# A minibinder against a CBS domain-containing protein

The target is a CBS domain-containing protein from Flavobacteriaceae, possibly just one domain of it. Its site combines an exposed strand edge with neighbouring helices rich in hydrophobic side chains.

Target sequence: MISLQEFIIRKNKYFDLETSFSDVVDVLINKNLTHFPVVENGIFLGNISLDDAETFTQNNPIEDARALFEIFFVRETSFWFEVLELFSKHQTNIIPVLDKNNKVVGYYLFDDVIPFFNETPFLKEIGTTVIIEKDIYSYSISQVSQIFEINNSKILGIIISEVEGNIAQIIIKATSININEIIQSLRRYEYNIISEHIEDQFLSDLKDRSDYLDKYLNI

Starting binder, 63 residues: GIFFLELILFDKDGRLLYTFRFTFDDAERKSDGKSNGKKSKSAAASMAQKILDAALESAERNS

Predicted structure:
Amino acid sequence: MISLQEFIIRKNKYFDLETSFSDVVDVLINKNLTHFPVVENGIFLGNISLDDAETFTQNNPIEDARALFEIFFVRETSFWFEVLELFSKHQTNIIPVLDKNNKVVGYYLFDDVIPFFNETPFLKEIGTTVIIEKDIYSYSISQVSQIFEINNSKILGIIISEVEGNIAQIIIKATSININEIIQSLRRYEYNIISEHIEDQFLSDLKDRSDYLDKYLNI
Amino acid sequence: GIFFLELILFDKDGRLLYTFRFTFDDAERKSDGKSNGKKSKSAAASMAQKILDAALESAERNS
């Protein structure tokens, strides 16, 4: 199994209090980072954000923003879901890693941790993805989950997002799926089915036969 | 307005492993013009989009 600790970027150069705001802005923009650690005499002082750095006089030292440094970090022993939660909580794409002596030994980048998401059953297992929509005020994840479970499907993961017009878009990945029964049940509960499935294939097949001569002869 | 993306993960046995939620404000991408007229995405929105893109790529492979 791949250890999360293998994704730590072990670097020994960080900003110090004498670093200018312009240097911070330039580095963070070029590296596409939201934050970066500030270290003085081997002591972690916190993380400076691009957003904060852009609000100061550019030739000044970042010591002027010391009160605004954001204190967040993980230990080498942290679990991946704890690390992932900090990305969201602090709206950061980088998280410093401290050893037991509170020295920065490296950092995680969100783009390097996202492969753990790919190792979850949600993305790794073979299965069927169903995409549905309903009014944001009337959808029910327990109802959706029950529809799948009654039809002997195992849900591997669910993504719910809000889209324009107060609509909840719900992406479900499941295995052992009886897709036609599930789609019929979802429609009975007034979910709009966005993804294409076998139940709609009959109409799609008739439409494709009708359109075939036009599409493939128009190179 | 405030938008969200919520992720619910299960193990192979159907046990809940983890949930987490990204919230973001589209107005933050269009506020004040600190980026000299360029729109910038909040970190939460960018990370949520990467999660969503990964799931949609999986759906396309199954279609």

All structures and binding outcomes here are computed predictions, not measurements. Each round swaps binder residues in the best design so far and is compared with that design.

## The binder's strands and their surroundings

Q: Phe3, in the binder's first strand, rests against target Glu162. Would Phe3→Tyr tighten or loosen the predicted grip?

A: Loosen it. Tyr3 keeps that contact, but binder Leu7 loses target Phe122, and binder Lys12 loses its salt bridge to target Glu125. Why a hydroxyl would cause this is unclear.

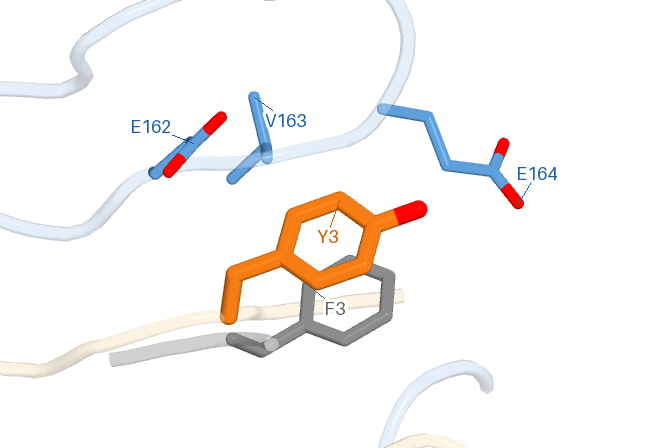
Phe3→Tyr near Glu162, with the old side chain gray, the new one orange and target residues blue. The close-ups each come from a single predicted structure, whose polar contacts are dashed; only those that persist from model to model count as bonds in the text.

Q: First-strand Phe4 contacts target Ile136, Ile160 and Glu162, and Glu6 contacts Ile160; both also make backbone hydrogen bonds. Is Phe4→Leu/Glu6→Phe a predicted gain or loss for binding?

A: Seemingly a large loss, with no reliable placement for the binder. Strand pairing may be disrupted, but neither swap can be blamed individually.

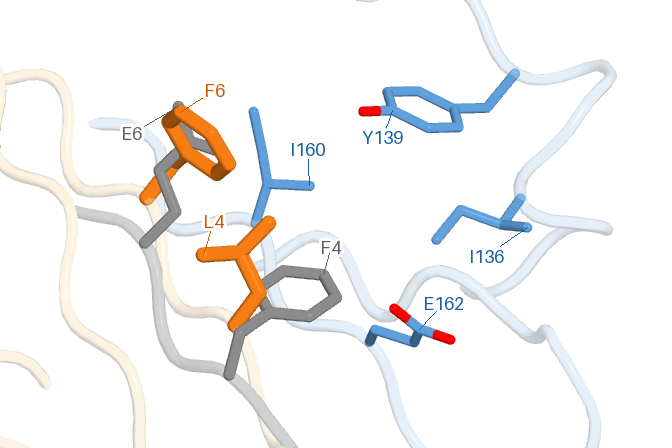
Phe4→Leu/Glu6→Phe with target Ile136, Tyr139, Ile160 and Glu162.

Q: Ile8, further along, lies against target Ile158 and Ile160. Predict the consequence of Ile8→Val for target engagement.

A: Probably weaker engagement. Val8 keeps the backbone hydrogen bond to Ile158 but loses the side-chain packing, apparently being too short.

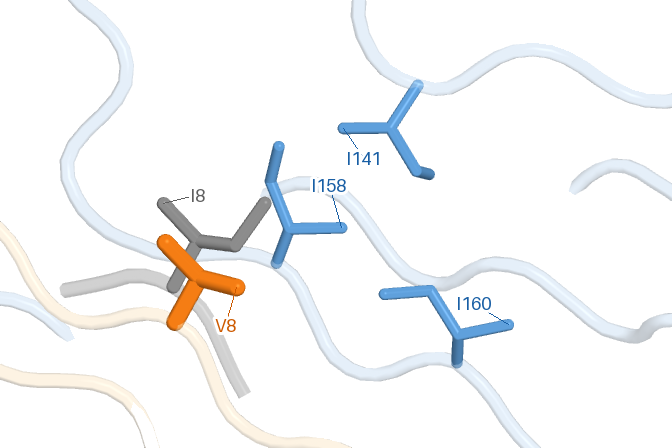
Ile8→Val with target Ile141, Ile158 and Ile160.

Q: Second-strand Arg21 hydrogen-bonds through its backbone to target Ser88. Would Arg21→Asp tighten or loosen the modelled grip?

A: Loosen it. The bond survives, although binder Leu7 loses target Phe122. Aspartate's poor fit to strands may matter; the contacts do not settle it.

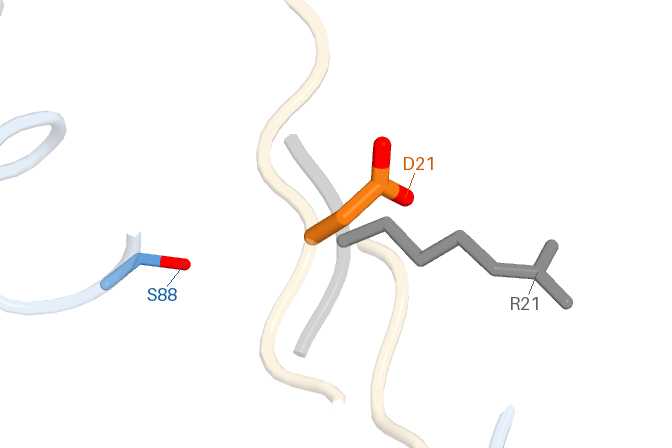
Arg21→Asp beside target Ser88.

Q: Loop residue Asp11 only grazes target Pro121 and Leu156. Is Asp11→Ile a predicted gain or loss for binding?

A: Seemingly a heavy loss, leaving the binder's position uncertain. Aspartate often stabilizes turns, so isoleucine may distort the one between the binder's strands.

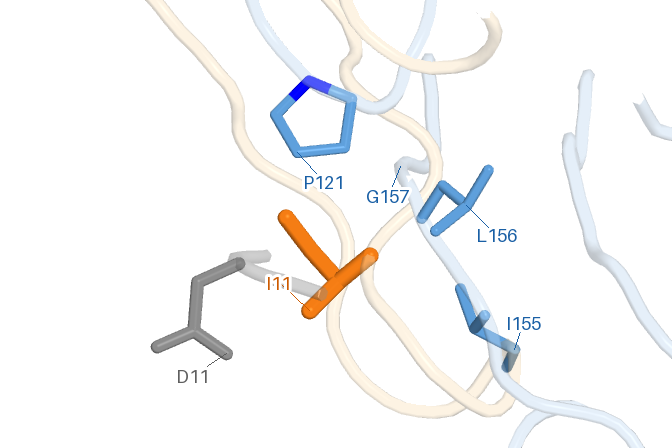
Asp11→Ile overlaid on the earlier pose, near target Pro121 and Leu156.

Q: Second-strand Phe20 leans on target Leu84, while helical Leu52 brushes Gln169 and Ile171. Predict the consequence of Phe20→Thr/Leu52→Phe for engagement.

A: Probably much weaker engagement, and no dependable pose emerges. Lost hydrophobic cover at position 20, crowding at 52, or both could be responsible.

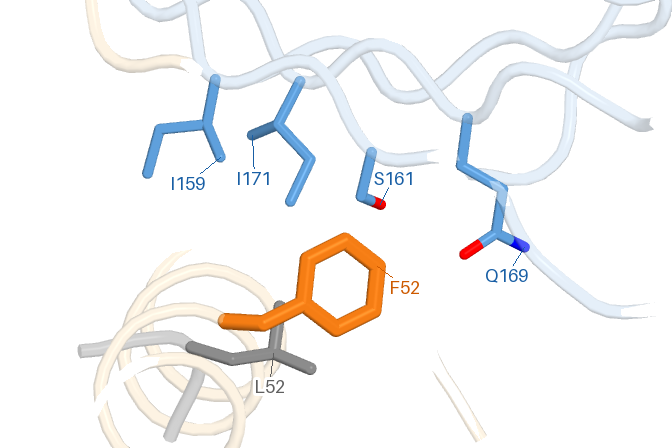
Leu52→Phe with target Ile159, Ser161, Gln169 and Ile171.

Q: Second-strand Phe22 covers target Ser88. Would Phe22→Asn tighten or loosen the predicted grip?

A: Loosen it. The binder cannot be placed with confidence, perhaps because small, polar asparagine cannot replace the ring's packing. The starting binder remains the best design so far.

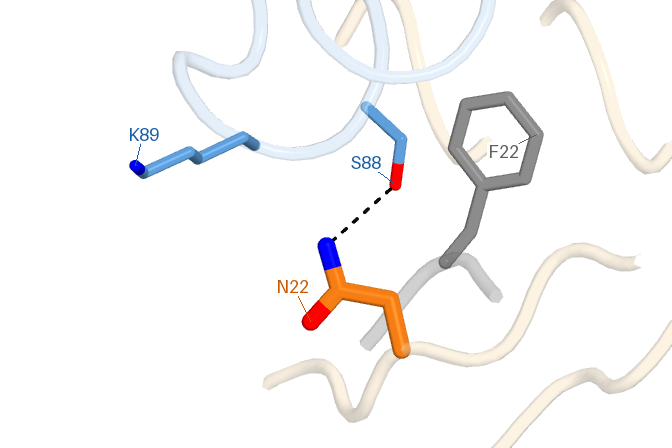
Phe22→Asn near target Ser88 and Lys89.

## The binder's helix and outlying positions

Q: Phe3 contacts target Glu162, and Ala43, in the binder's helix, skims target Thr34 and Gln91. Is Phe3→Tyr/Ala43→Ile a predicted gain or loss for binding?

A: Seemingly a gain, and both swaps are kept. Tyr3 stays on Glu162, while Ile43 nestles among target Phe87, Gln91, Thr92, Asn93 and Phe110. Since Tyr3 alone fared worse, isoleucine filling this pocket is the likely cause.

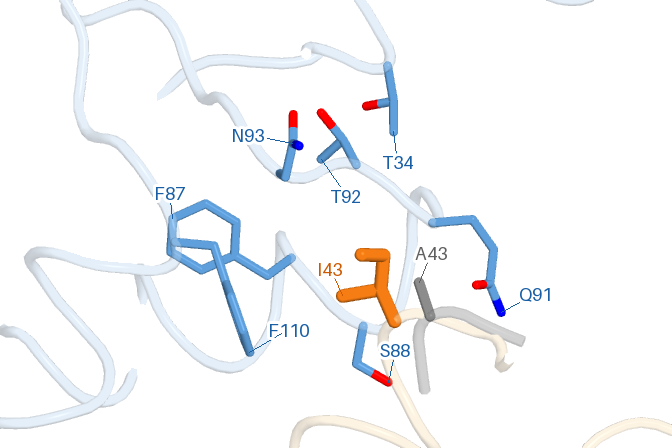
Ala43→Ile among target Phe87, Gln91, Thr92, Asn93 and Phe110.

Q: Binder Ile43 now occupies that pocket. Predict the consequence of Ile43→Thr for engagement.

A: Probably far weaker engagement. Thr43 contacts only target Thr34. Both residues are branched, so the pocket seems to need isoleucine's greater hydrophobic bulk.

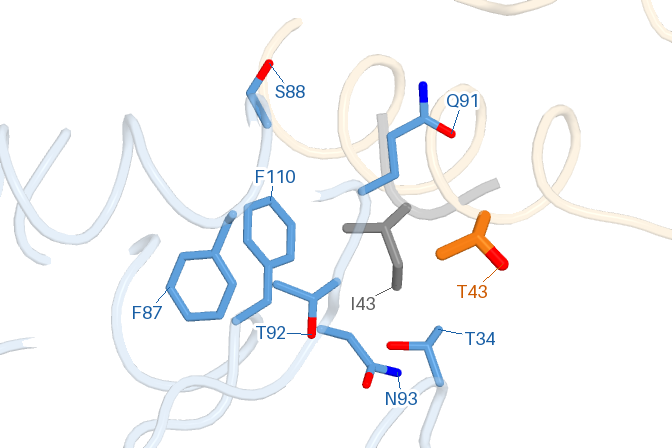
Ile43→Thr with target Thr34, Phe87 and Phe110.

Q: Ser40, in a binder loop, has no lasting target contact. Would Ser40→Arg tighten or loosen the predicted grip?

A: Tighten it, and the swap is kept. Arg40 finds no stable partner either. Attraction to acidic target residues is conceivable, but no contact explains the gain.

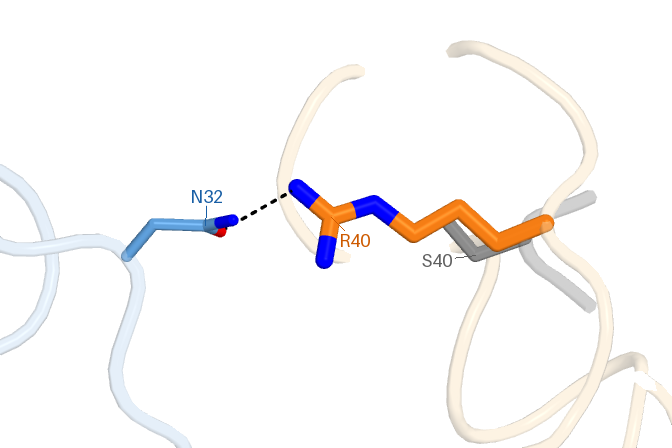
Ser40→Arg near target Asn32.

Q: Ile2, early in the first strand, is in faint contact with target Glu162. Is Ile2→Lys a predicted gain or loss for binding?

A: Seemingly a gain, and it carries forward. Lys2 stays peripheral, but binder Phe4 adds a hydrogen bond from its backbone to Glu162. Positive charge may suit this acidic stretch.

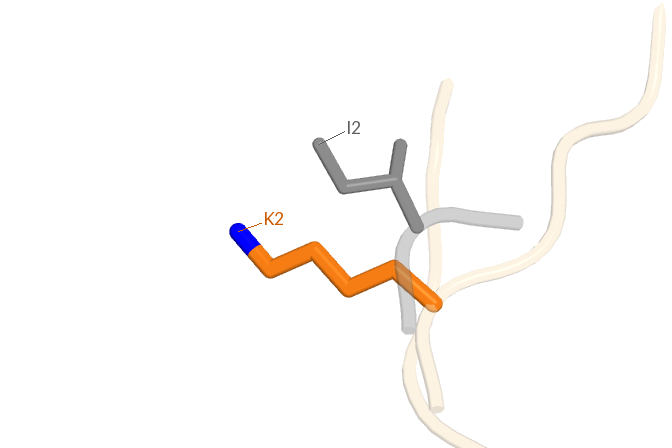
Ile2→Lys, with no target residue close enough to draw.

Q: Ala54, in the binder's helix, sits against target Phe117. Predict the consequence of Ala54→Lys for engagement.

A: Probably much weaker engagement. Lys54 still meets Phe117 and salt bridges form elsewhere, but binder Tyr3 loses target Val163 and Phe4 loses its added bond. A long, charged side chain may fit this hydrophobic spot poorly.

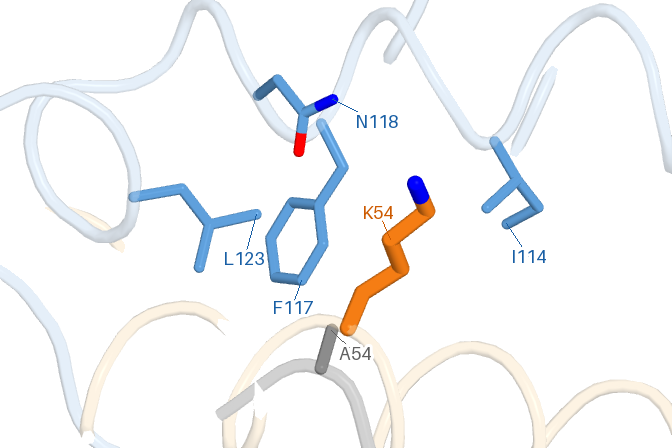
Ala54→Lys with target Ile114, Phe117, Asn118 and Leu123.

Q: Loop residue Lys38 has no persistent target partner. Would Lys38→Ser tighten or loosen the predicted grip?

A: Neither, likely. Ser38 also stays clear of the target, which may explain the indifference. Lys38 is retained.

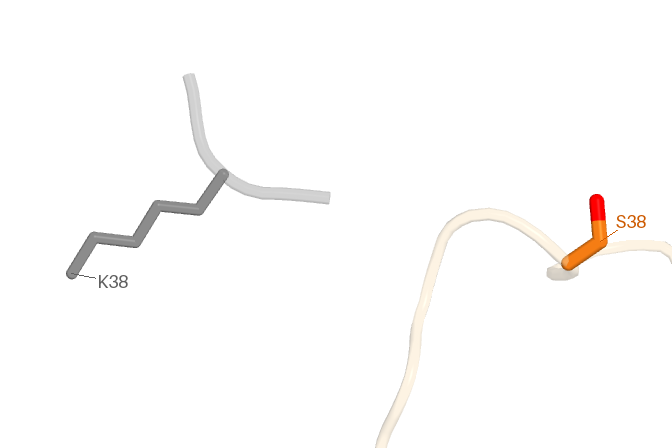
Lys38→Ser with the old binder overlaid on the new pose and no target residue close enough to draw.

Q: Helical Ala44 lightly touches target Ser88 and Gln91. Is Ala44→Arg a predicted gain or loss for binding?

A: Seemingly a large loss. Arg44 forms a salt bridge with target Asp51 and hydrogen-bonds to Gln91's backbone, but the binder shifts, shedding contacts at Tyr3, Phe4 and Lys12. Arginine is probably too bulky here.

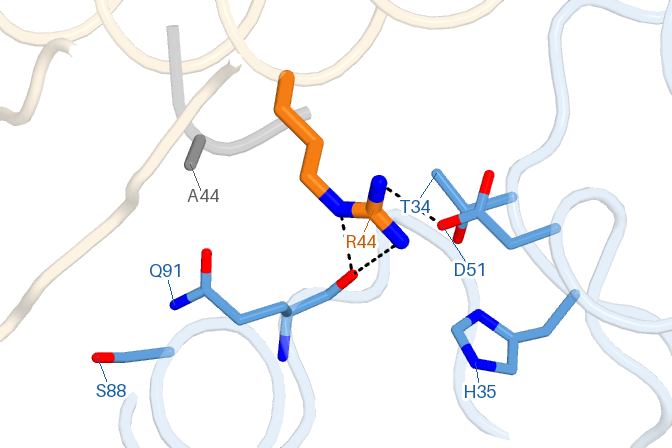
Ala44→Arg with target Asp51, Ser88 and Gln91.

Q: Binder Lys38 still lacks a steady partner, and Ala44 still skirts target Ser88 and Gln91. Predict the consequence of Lys38→Ser/Ala44→Arg for engagement.

A: Probably far weaker engagement. Ser38 hydrogen-bonds to target Asp51 and Arg44 to Gln91, yet the binder shifts again. The separate swaps point to Arg44 as the cause.

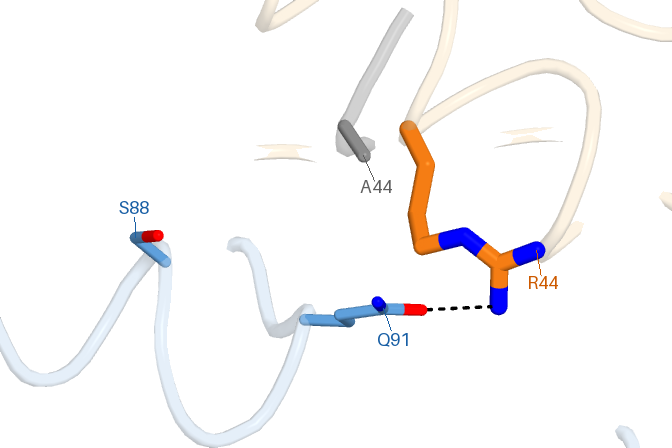
Ala44→Arg, in the double swap, beside target Ser88 and Gln91.

## The hydrophobic contacts of helix and strand

Q: Helical Met47 lies among target Leu84, Ser88 and Phe110. Would Met47→Leu tighten or loosen the predicted grip?

A: Loosen it, greatly. Leu47 keeps Leu84 and Phe110 but trades Ser88 for Ile114, and binder Phe4 loses its added bond. Methionine's flexible, unbranched chain may fit better.

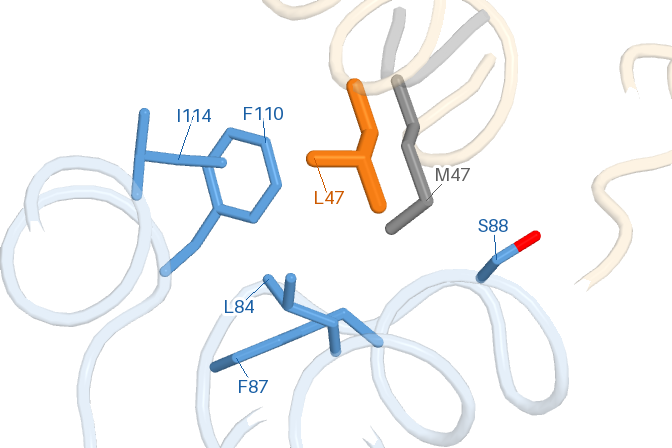
Met47→Leu with target Leu84, Ser88, Phe110 and Ile114.

Q: First-strand Phe10 spans target Ile155, Leu156, Gly157 and Ile158, pairing its backbone with Leu156. Is Phe10→Leu a predicted gain or loss for binding?

A: Seemingly a severe loss, with no trustworthy pose. A flat ring probably covers the space over glycine as leucine cannot.

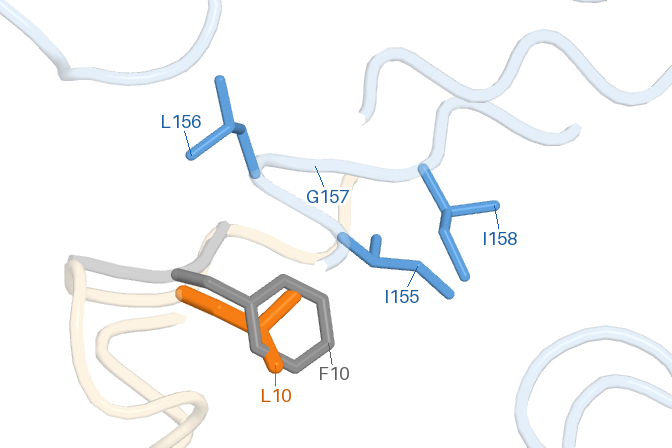
Phe10→Leu with target Ile155, Leu156, Gly157 and Ile158.

## The whole interface

The best design overall carries Ile2→Lys/Phe3→Tyr/Ser40→Arg/Ala43→Ile. Its modelled interface is confident, and it is predicted to bind far better than the start.

Final sequence: GKYFLELILFDKDGRLLYTFRFTFDDAERKSDGKSNGKKRKSIAASMAQKILDAALESAERNS

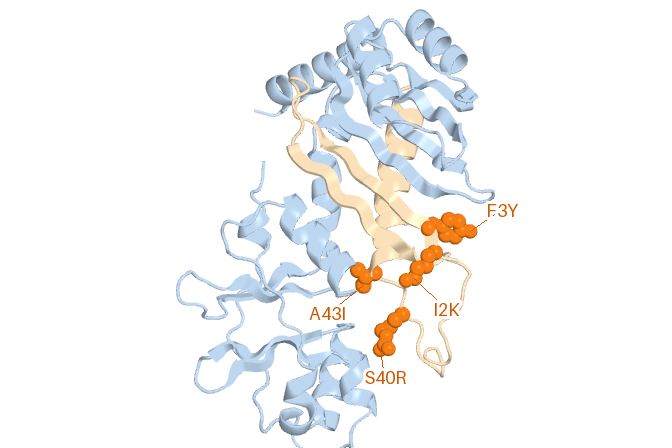
The final complex, with the target pale blue, the binder pale orange and side chains that differ from the start as orange spheres.

The predictions favor a binder strand paired with target Leu156 to Glu162 through binder positions 4, 6, 8 and 10. Isoleucine suits position 8 and an aromatic ring suits 10. Phe4 and Glu6, tested only together, are safest kept, as are Phe20 and Leu52. Asp11, Arg21 and Phe22 each fare better than their replacement.

On the binder's helix, the predictions favor hydrophobic bulk at 43, beside target Phe87 and Phe110, methionine at 47, and small side chains at 44 and 54. Positive residues at 2 and 40 appear helpful, for uncertain reasons. The changes to avoid are shrinking the hydrophobic anchors, putting a branched hydrophobic residue in the turn at 11, and adding long, charged side chains at 44 or 54, even when new salt bridges result.